# Fitting a minibinder to an Enterobacterales immunity protein

The target is an immunity protein from Enterobacterales, or possibly one domain of it: MINFKEMIERESVENILLYLAPLRSFPDIDNMFVRYKFEIIEKGLLYPAYANLLKGGMFIEDEKGHTRKGPNWKEPEFVTKKKYGIE

The starting binder has 90 residues: MSMFEAFVKNLKKLKKMPFDEAAEWFLDLALDLVEEYGSPREAFGAAKGYSKYVFVNKAGLSEEEFKELMKEIAKEKYGDDYKEYIKYFE

Modelled complex:
């Protein structure tokens, strides 16, 4: 069982997005930050982090606007190290 | 629908709007999403965060200019009730 609370509290917004944006809808991701680290939402840090990753080629958007892994996407270290209950 | 999704879909328009229209858009969106977010604090706090990208980051308003803009528009929209909405922008 993945400990999203600890993940979101401890990891950078960019690293969380690298893991979650290919797997979850934006409403889900927004709600997770509202629940576990509201300061990110309130300070306006979520969209700039996403925009940087998109510009850097870590993500691409498909024709429906969904986020997919881009040519420069790399698995974040916390996923590779299987932190927070990631298998 | 989350505020993130609405924001992304409309960002190009928001950057081109007059400031009063864009501020109103964010306040309207916050009201529409209060139930979705579970509280006015969360909905208006999110609107504060997303609107800062437009007004502070891109348009170059100071934090004080941003707060004054949102207060002026809230007064126009909500009249006597405006303080209930704008307290989350302070």
């Amino acid at each position: 069982m993945i400990n999203f609370k600890e993940m979101i509290e401890r990891e950078s917004v960019e690293n969380i997005l690298l893991y979650l944006a290919p797997l979850r809808s934006f409403p889900d991701i927004d709600n997770m930050f509202v629940r576990y680290k509201f300061e990110i939402i309130e300070k306006g840090l979520l969209y700039p982090a996403y925009a940087n990753l998109l510009k850097g080629g870590m993500f691409i958007e498909d024709e429906k606007g969904h986020t997919r892994k881009g040519p420069n996407w790399k698995e974040p270290e916390f996923v590779t190290k299987k932190k927070y209950g990631i298998e | 629908m989350s505020m993130f999704e609405a924001f992304v879909k409309n960002l190009k328009k928001l950057k081109k709007m007059p400031f009063d229209e864009a501020a109103e858009w964010f306040l309207d969106l916050a009201l529409d999403l209060v139930e979705e977010y579970g509280s006015p604090r969360e909905a208006f706090g999110a609107a504060k965060g997303y609107s800062k990208y437009v007004f502070v980051n891109k348009a170059g308003l100071s934090e004080e200019e941003f707060k004054e803009l949102m207060k002026e528009i809230a007064k126009e929209k909500y009249g006597d009730d405006y303080k209930e909405y704008i307290k989350y922008f302070e």

The site is mostly helical. It includes the target's aromatic F26, F38 and Y47, nonpolar P27, V34 and P48, and acidic D30 and E42, faced by the binder's first three helices. Every structure and binding outcome here is computed, not measured.

Each design alters the best one so far, called the working design. Both chains have an E42 and a Y50, so watch whose is meant.

## Helix 3 and the target's F38 and E42

Due to K48R, in the binder's third helix, the predicted interaction is badly undermined. Lysine lies against the target's E42 and forms a salt bridge with it, while arginine only grazes it. The binder's own E42 also loses the target's V34. The charge is unchanged, so arginine's longer reach and broader tip may be the problem.

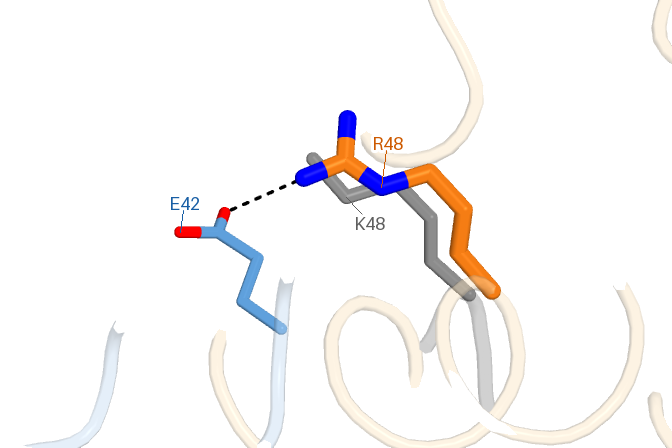
K48R beside the target's E42, with the old side chain in gray, the new one in orange and the target in blue. Throughout, dashed lines are the polar contacts of just the one model drawn; the text follows the consensus of the predictions, so the two can differ.

The G45E variant is modelled to bind far less tightly than the working design. This helix 3 glycine just brushes the target's F38, I41 and E42, and with glutamate no reliable complex emerges. A new side chain probably crowds the gap and brings negative charge near the target's E42.

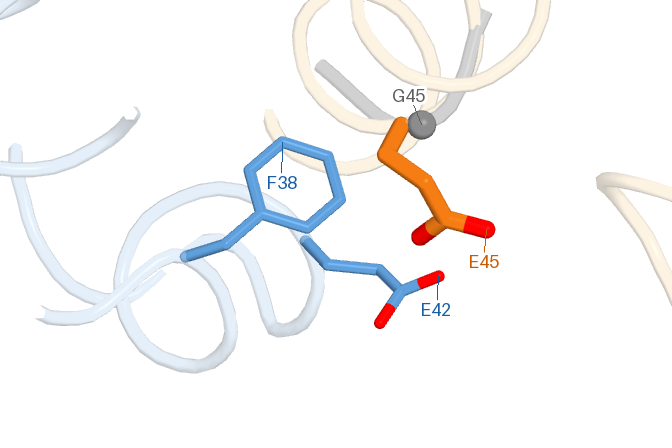
G45E, overlaid on the earlier pose, with the target's F38 and E42.

Together, R41M in helix 3 and Y88H in helix 5 are expected to weaken binding greatly. R41 rests on the target's F38, where arginine can pair favorably with an aromatic ring, and Y88 skims the target's E42. The variant has no dependable pose, and either change could be responsible.

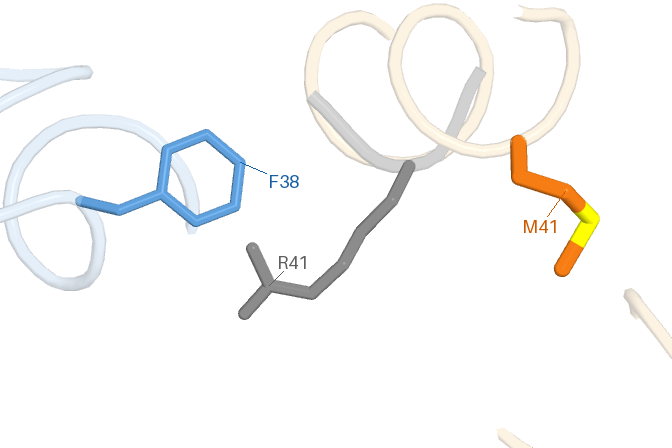
R41M, overlaid on the earlier pose, with the target's F38.

## Around the target's D30, P27 and Y47

If Y37H is made in helix 2, the binder is predicted to bind much worse. Tyrosine donates a hydrogen bond to the target's D30 and lies against V34. Histidine is shorter and plausibly cannot do both, though the resulting complex is too uncertain to show this.

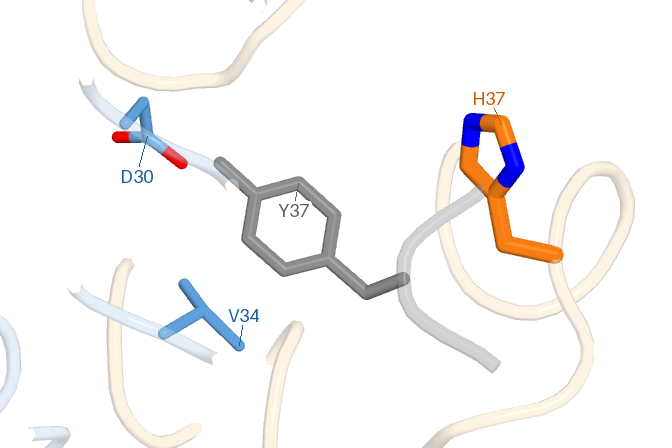
Y37H, overlaid on the earlier pose, with the target's D30 and V34.

With E5Q, in helix 1, the computed interaction is essentially undisturbed. Glutamate and glutamine both rest on the target's P27, suggesting that this contact does not depend on charge. The working design keeps E5.

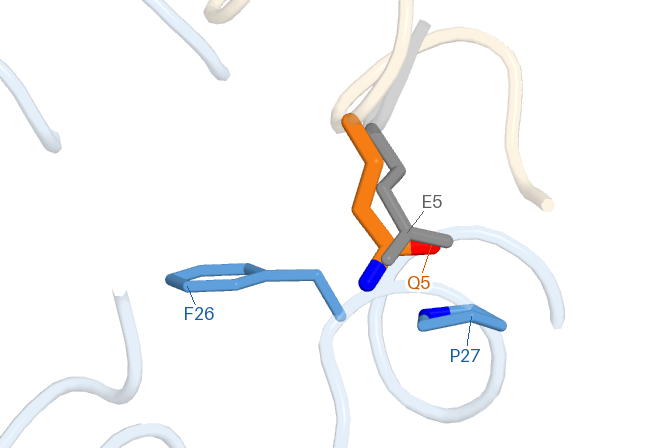
E5Q with the target's F26 and P27.

The F7S variant is predicted to form a far weaker complex. In helix 1, F7 sits against the target's Y47, and with serine the binder finds no convincing placement. A small polar side chain probably cannot replace the ring's nonpolar surface, either at the interface or within the binder's fold.

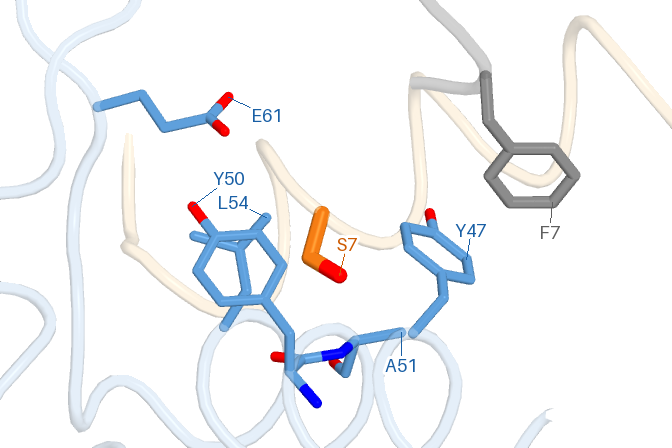
F7S, overlaid on the earlier pose, with target residues including Y47, Y50 and A51.

Y37R is expected to weaken binding. Arginine could in principle pair with the target's D30, but it keeps no stable target contact, and the salt bridge from the binder's K48 disappears too. With histidine also falling short, tyrosine's combination of ring and hydroxyl seems to matter.

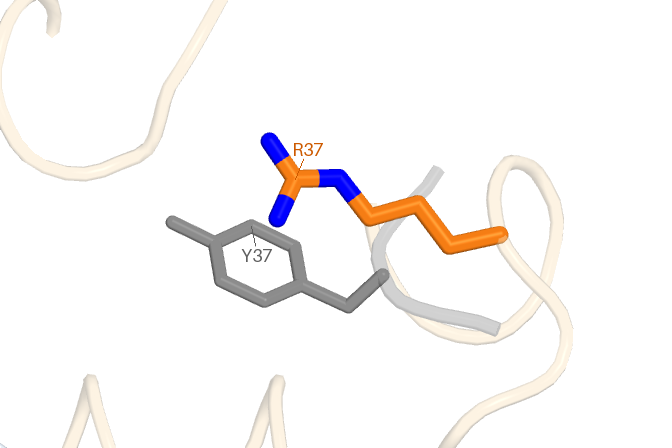
Y37R, with the old binder overlaid on the new pose and no target residue close enough to draw.

If F4I in helix 1 and R41W in helix 3 are both made, predicted binding is much worse. F4 nestles among the target's F26, D30, L46, Y47 and Y50, while R41 meets F38. The variant yields no trustworthy pose. Isoleucine's branching or tryptophan's bulk might fit poorly, but their effects cannot be separated.

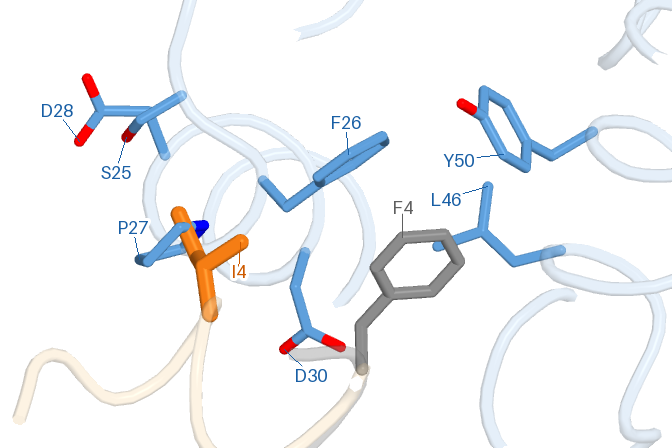
F4I, overlaid on the earlier pose, with target residues including F26, D30, L46 and Y50.

## The edges of the interface

Due to K15L, in helix 1, the predicted interaction is reinforced. Neither lysine nor leucine holds a contact with the target, so the cause is unclear. Further along the helix, V8 gains the target's F26 and F4 loses Y47, hinting that leucine alters how the helix sits. K15L joins the working design.

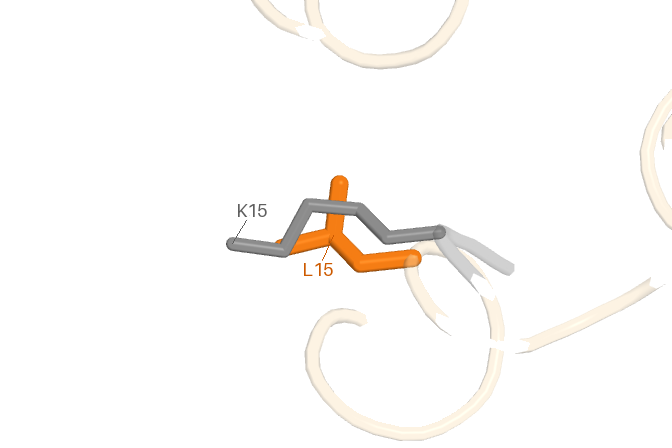
K15L, with no target residue close enough to draw.

The variant with E42R, in the binder's third helix, is modelled to bind less tightly than the new working design. Arginine keeps glutamate's packing against the target's V34 and F38 and adds a hydrogen bond to the V34 backbone. Yet the binder's V8 loses F26, so the local gain may come at a cost to the overall fit.

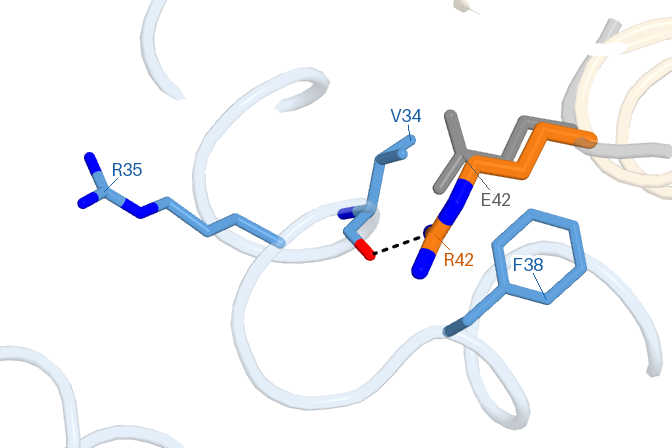
The binder's E42R with the target's V34, R35 and F38.

K16E in helix 1 and F19D in helix 2 are together expected to leave binding about as it is. Neither position holds a target contact before or after, which may explain the tolerance, although the K48 salt bridge is lost. The pair is not kept.

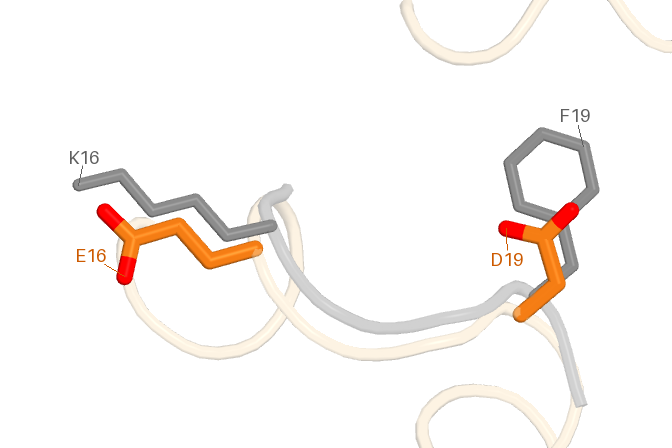
K16E and F19D, with no target residue close enough to draw.

## Helix 1 against the target's F26 and Y47

If F4L and L11V are both made, the binder is predicted to bind better. L4 touches the target's F26, P27 and D30, giving up phenylalanine's contact with L46, and V11 stays on Y47. The binder's Y50 now packs against the target's F26, D30 and Y47, while S2 and R41 lose their packing. The smaller side chains may let the surfaces settle together differently. Both changes are carried forward.

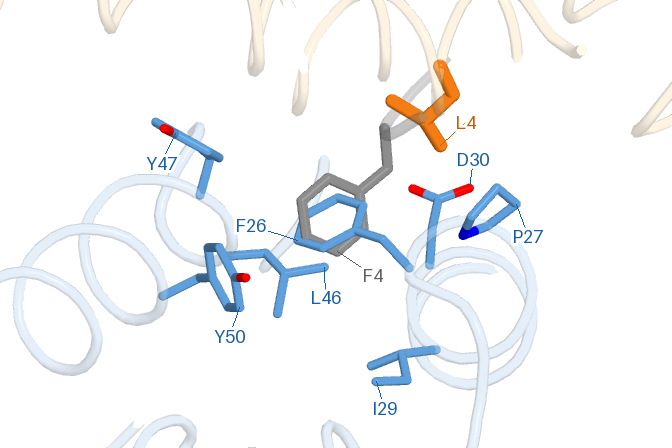
F4L with target residues including F26, P27, D30 and L46.

With the reversal L4F, the computed interaction stays about the same. Phenylalanine reaches the target's I29, L46, Y47 and Y50, and the binder's S2 regains its contacts, but the binder's Y50 stops packing on F26 and D30. Either residue seems to serve, which points to L11V as the likelier source of the previous gain. L4 stays.

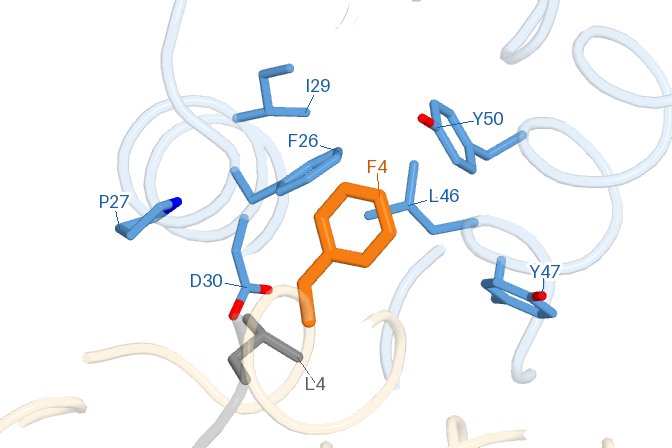
L4F with target residues including F26, I29, L46 and Y47.

## Across helices 1 and 3

The variant carrying K9H and E42W is predicted to bind far less tightly than the working design. K9, in helix 1, only brushes the target's K64 and G65, whereas the binder's E42 lies against V34 and F38. No reliable complex emerges. Crowding by tryptophan is plausible, but histidine may contribute.

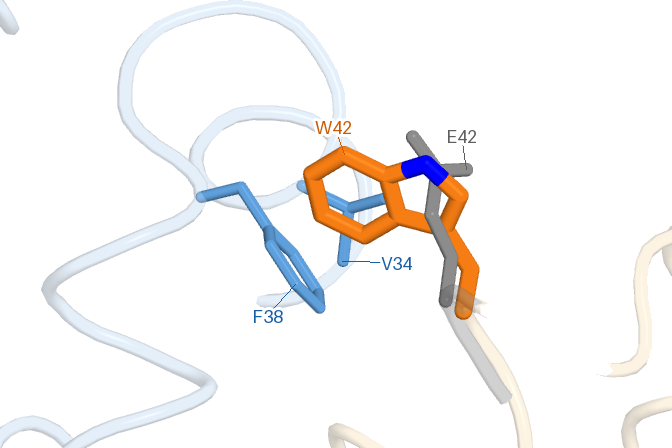
The binder's E42W, overlaid on the earlier pose, with the target's V34 and F38.

V11K is expected to weaken binding sharply. Lysine still lies against the target's Y47 and even hydrogen bonds to it. However, the binder's V8 loses both F26 and Y47, and Y37 loses its bond to D30. A long, charged side chain in this nonpolar spot appears to unsettle the wider interface.

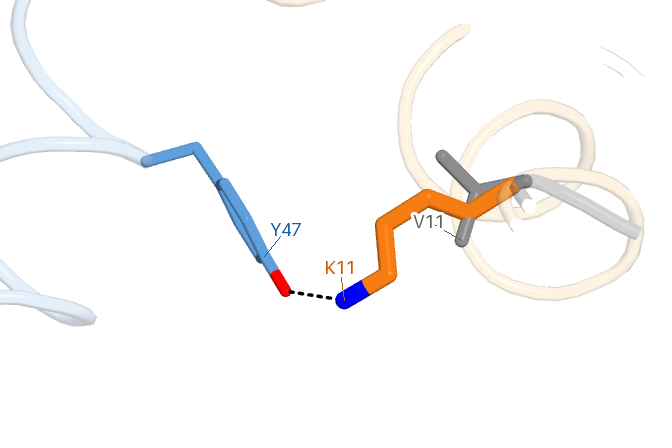
V11K with the target's Y47, the old binder overlaid on the new pose.

If F7M and Y53R are both made, modelled binding is much worse. F7 in helix 1 and Y53 in helix 3 both lie against the target's Y47, with Y53 also covering P48. The variant has no convincing pose. Trading both rings for flexible chains probably dismantles this packing, though neither change can be blamed individually.

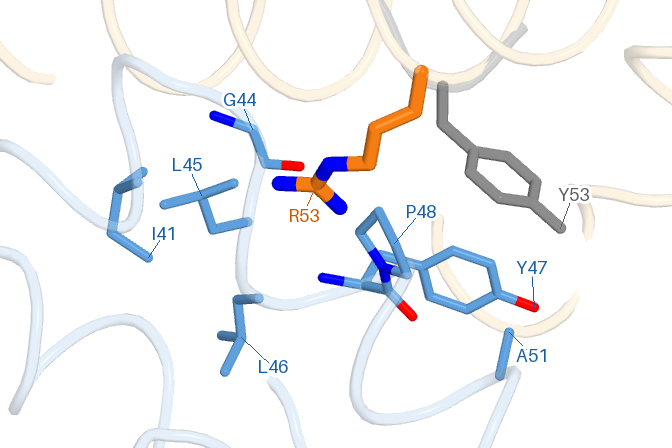
Y53R, overlaid on the earlier pose, with target residues including L46, Y47 and P48.

Due to L4R and R41S together, the predicted interaction is severely undermined. L4 sits against the target's F26, P27 and D30, while R41 by now only grazes the target's F38 and E42. The new complex is too uncertain to read. Arginine may suit the largely nonpolar surroundings of position 4 poorly, but serine's share is unknown.

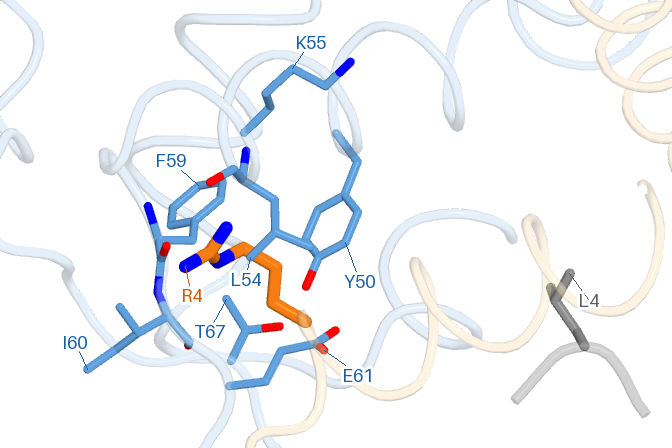
L4R, overlaid on the earlier pose, with target residues including Y50, L54 and F59.

## The whole interface

The best design carries F4L, L11V and K15L: MSMLEAFVKNVKKLLKMPFDEAAEWFLDLALDLVEEYGSPREAFGAAKGYSKYVFVNKAGLSEEEFKELMKEIAKEKYGDDYKEYIKYFE

It is predicted to bind far better than the starting binder, with a confidently modelled interface.

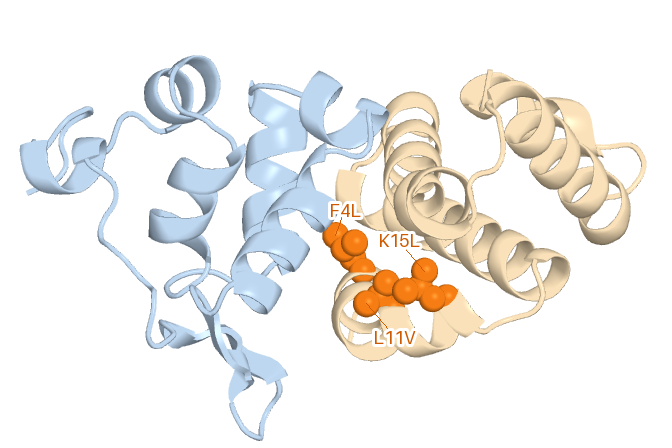
The final complex, with the target in pale blue, the binder in pale orange and side chains that differ from the start as orange spheres.

## What this target wants

The predictions favor a nonpolar helix 1 face against the target's F26, P27 and Y47: leucine or phenylalanine at binder position 4, phenylalanine at 7, and valine at 8 and 11. The binder's Y53 extends this packing to P48. Leucine is favored at 15 despite making no steady contact, and position 5 accepts glutamate or glutamine.

Around the target's D30, the favored models place the binder's Y37 and Y50, both hydrogen bonded to it. In helix 3, they keep the binder's E42 against V34 and F38, glycine at 45, and K48 in a salt bridge with the target's E42.

The predictions argue against serine at binder position 7, lysine at 11, histidine or arginine at 37, arginine at 42 or 48, and glutamate at 45. Replacing R41 fares badly too, but is only tested alongside other changes. Above all, they favor preserving the overall fit, since a new hydrogen bond at 11 or 42 comes with lost contacts elsewhere and weaker predicted binding.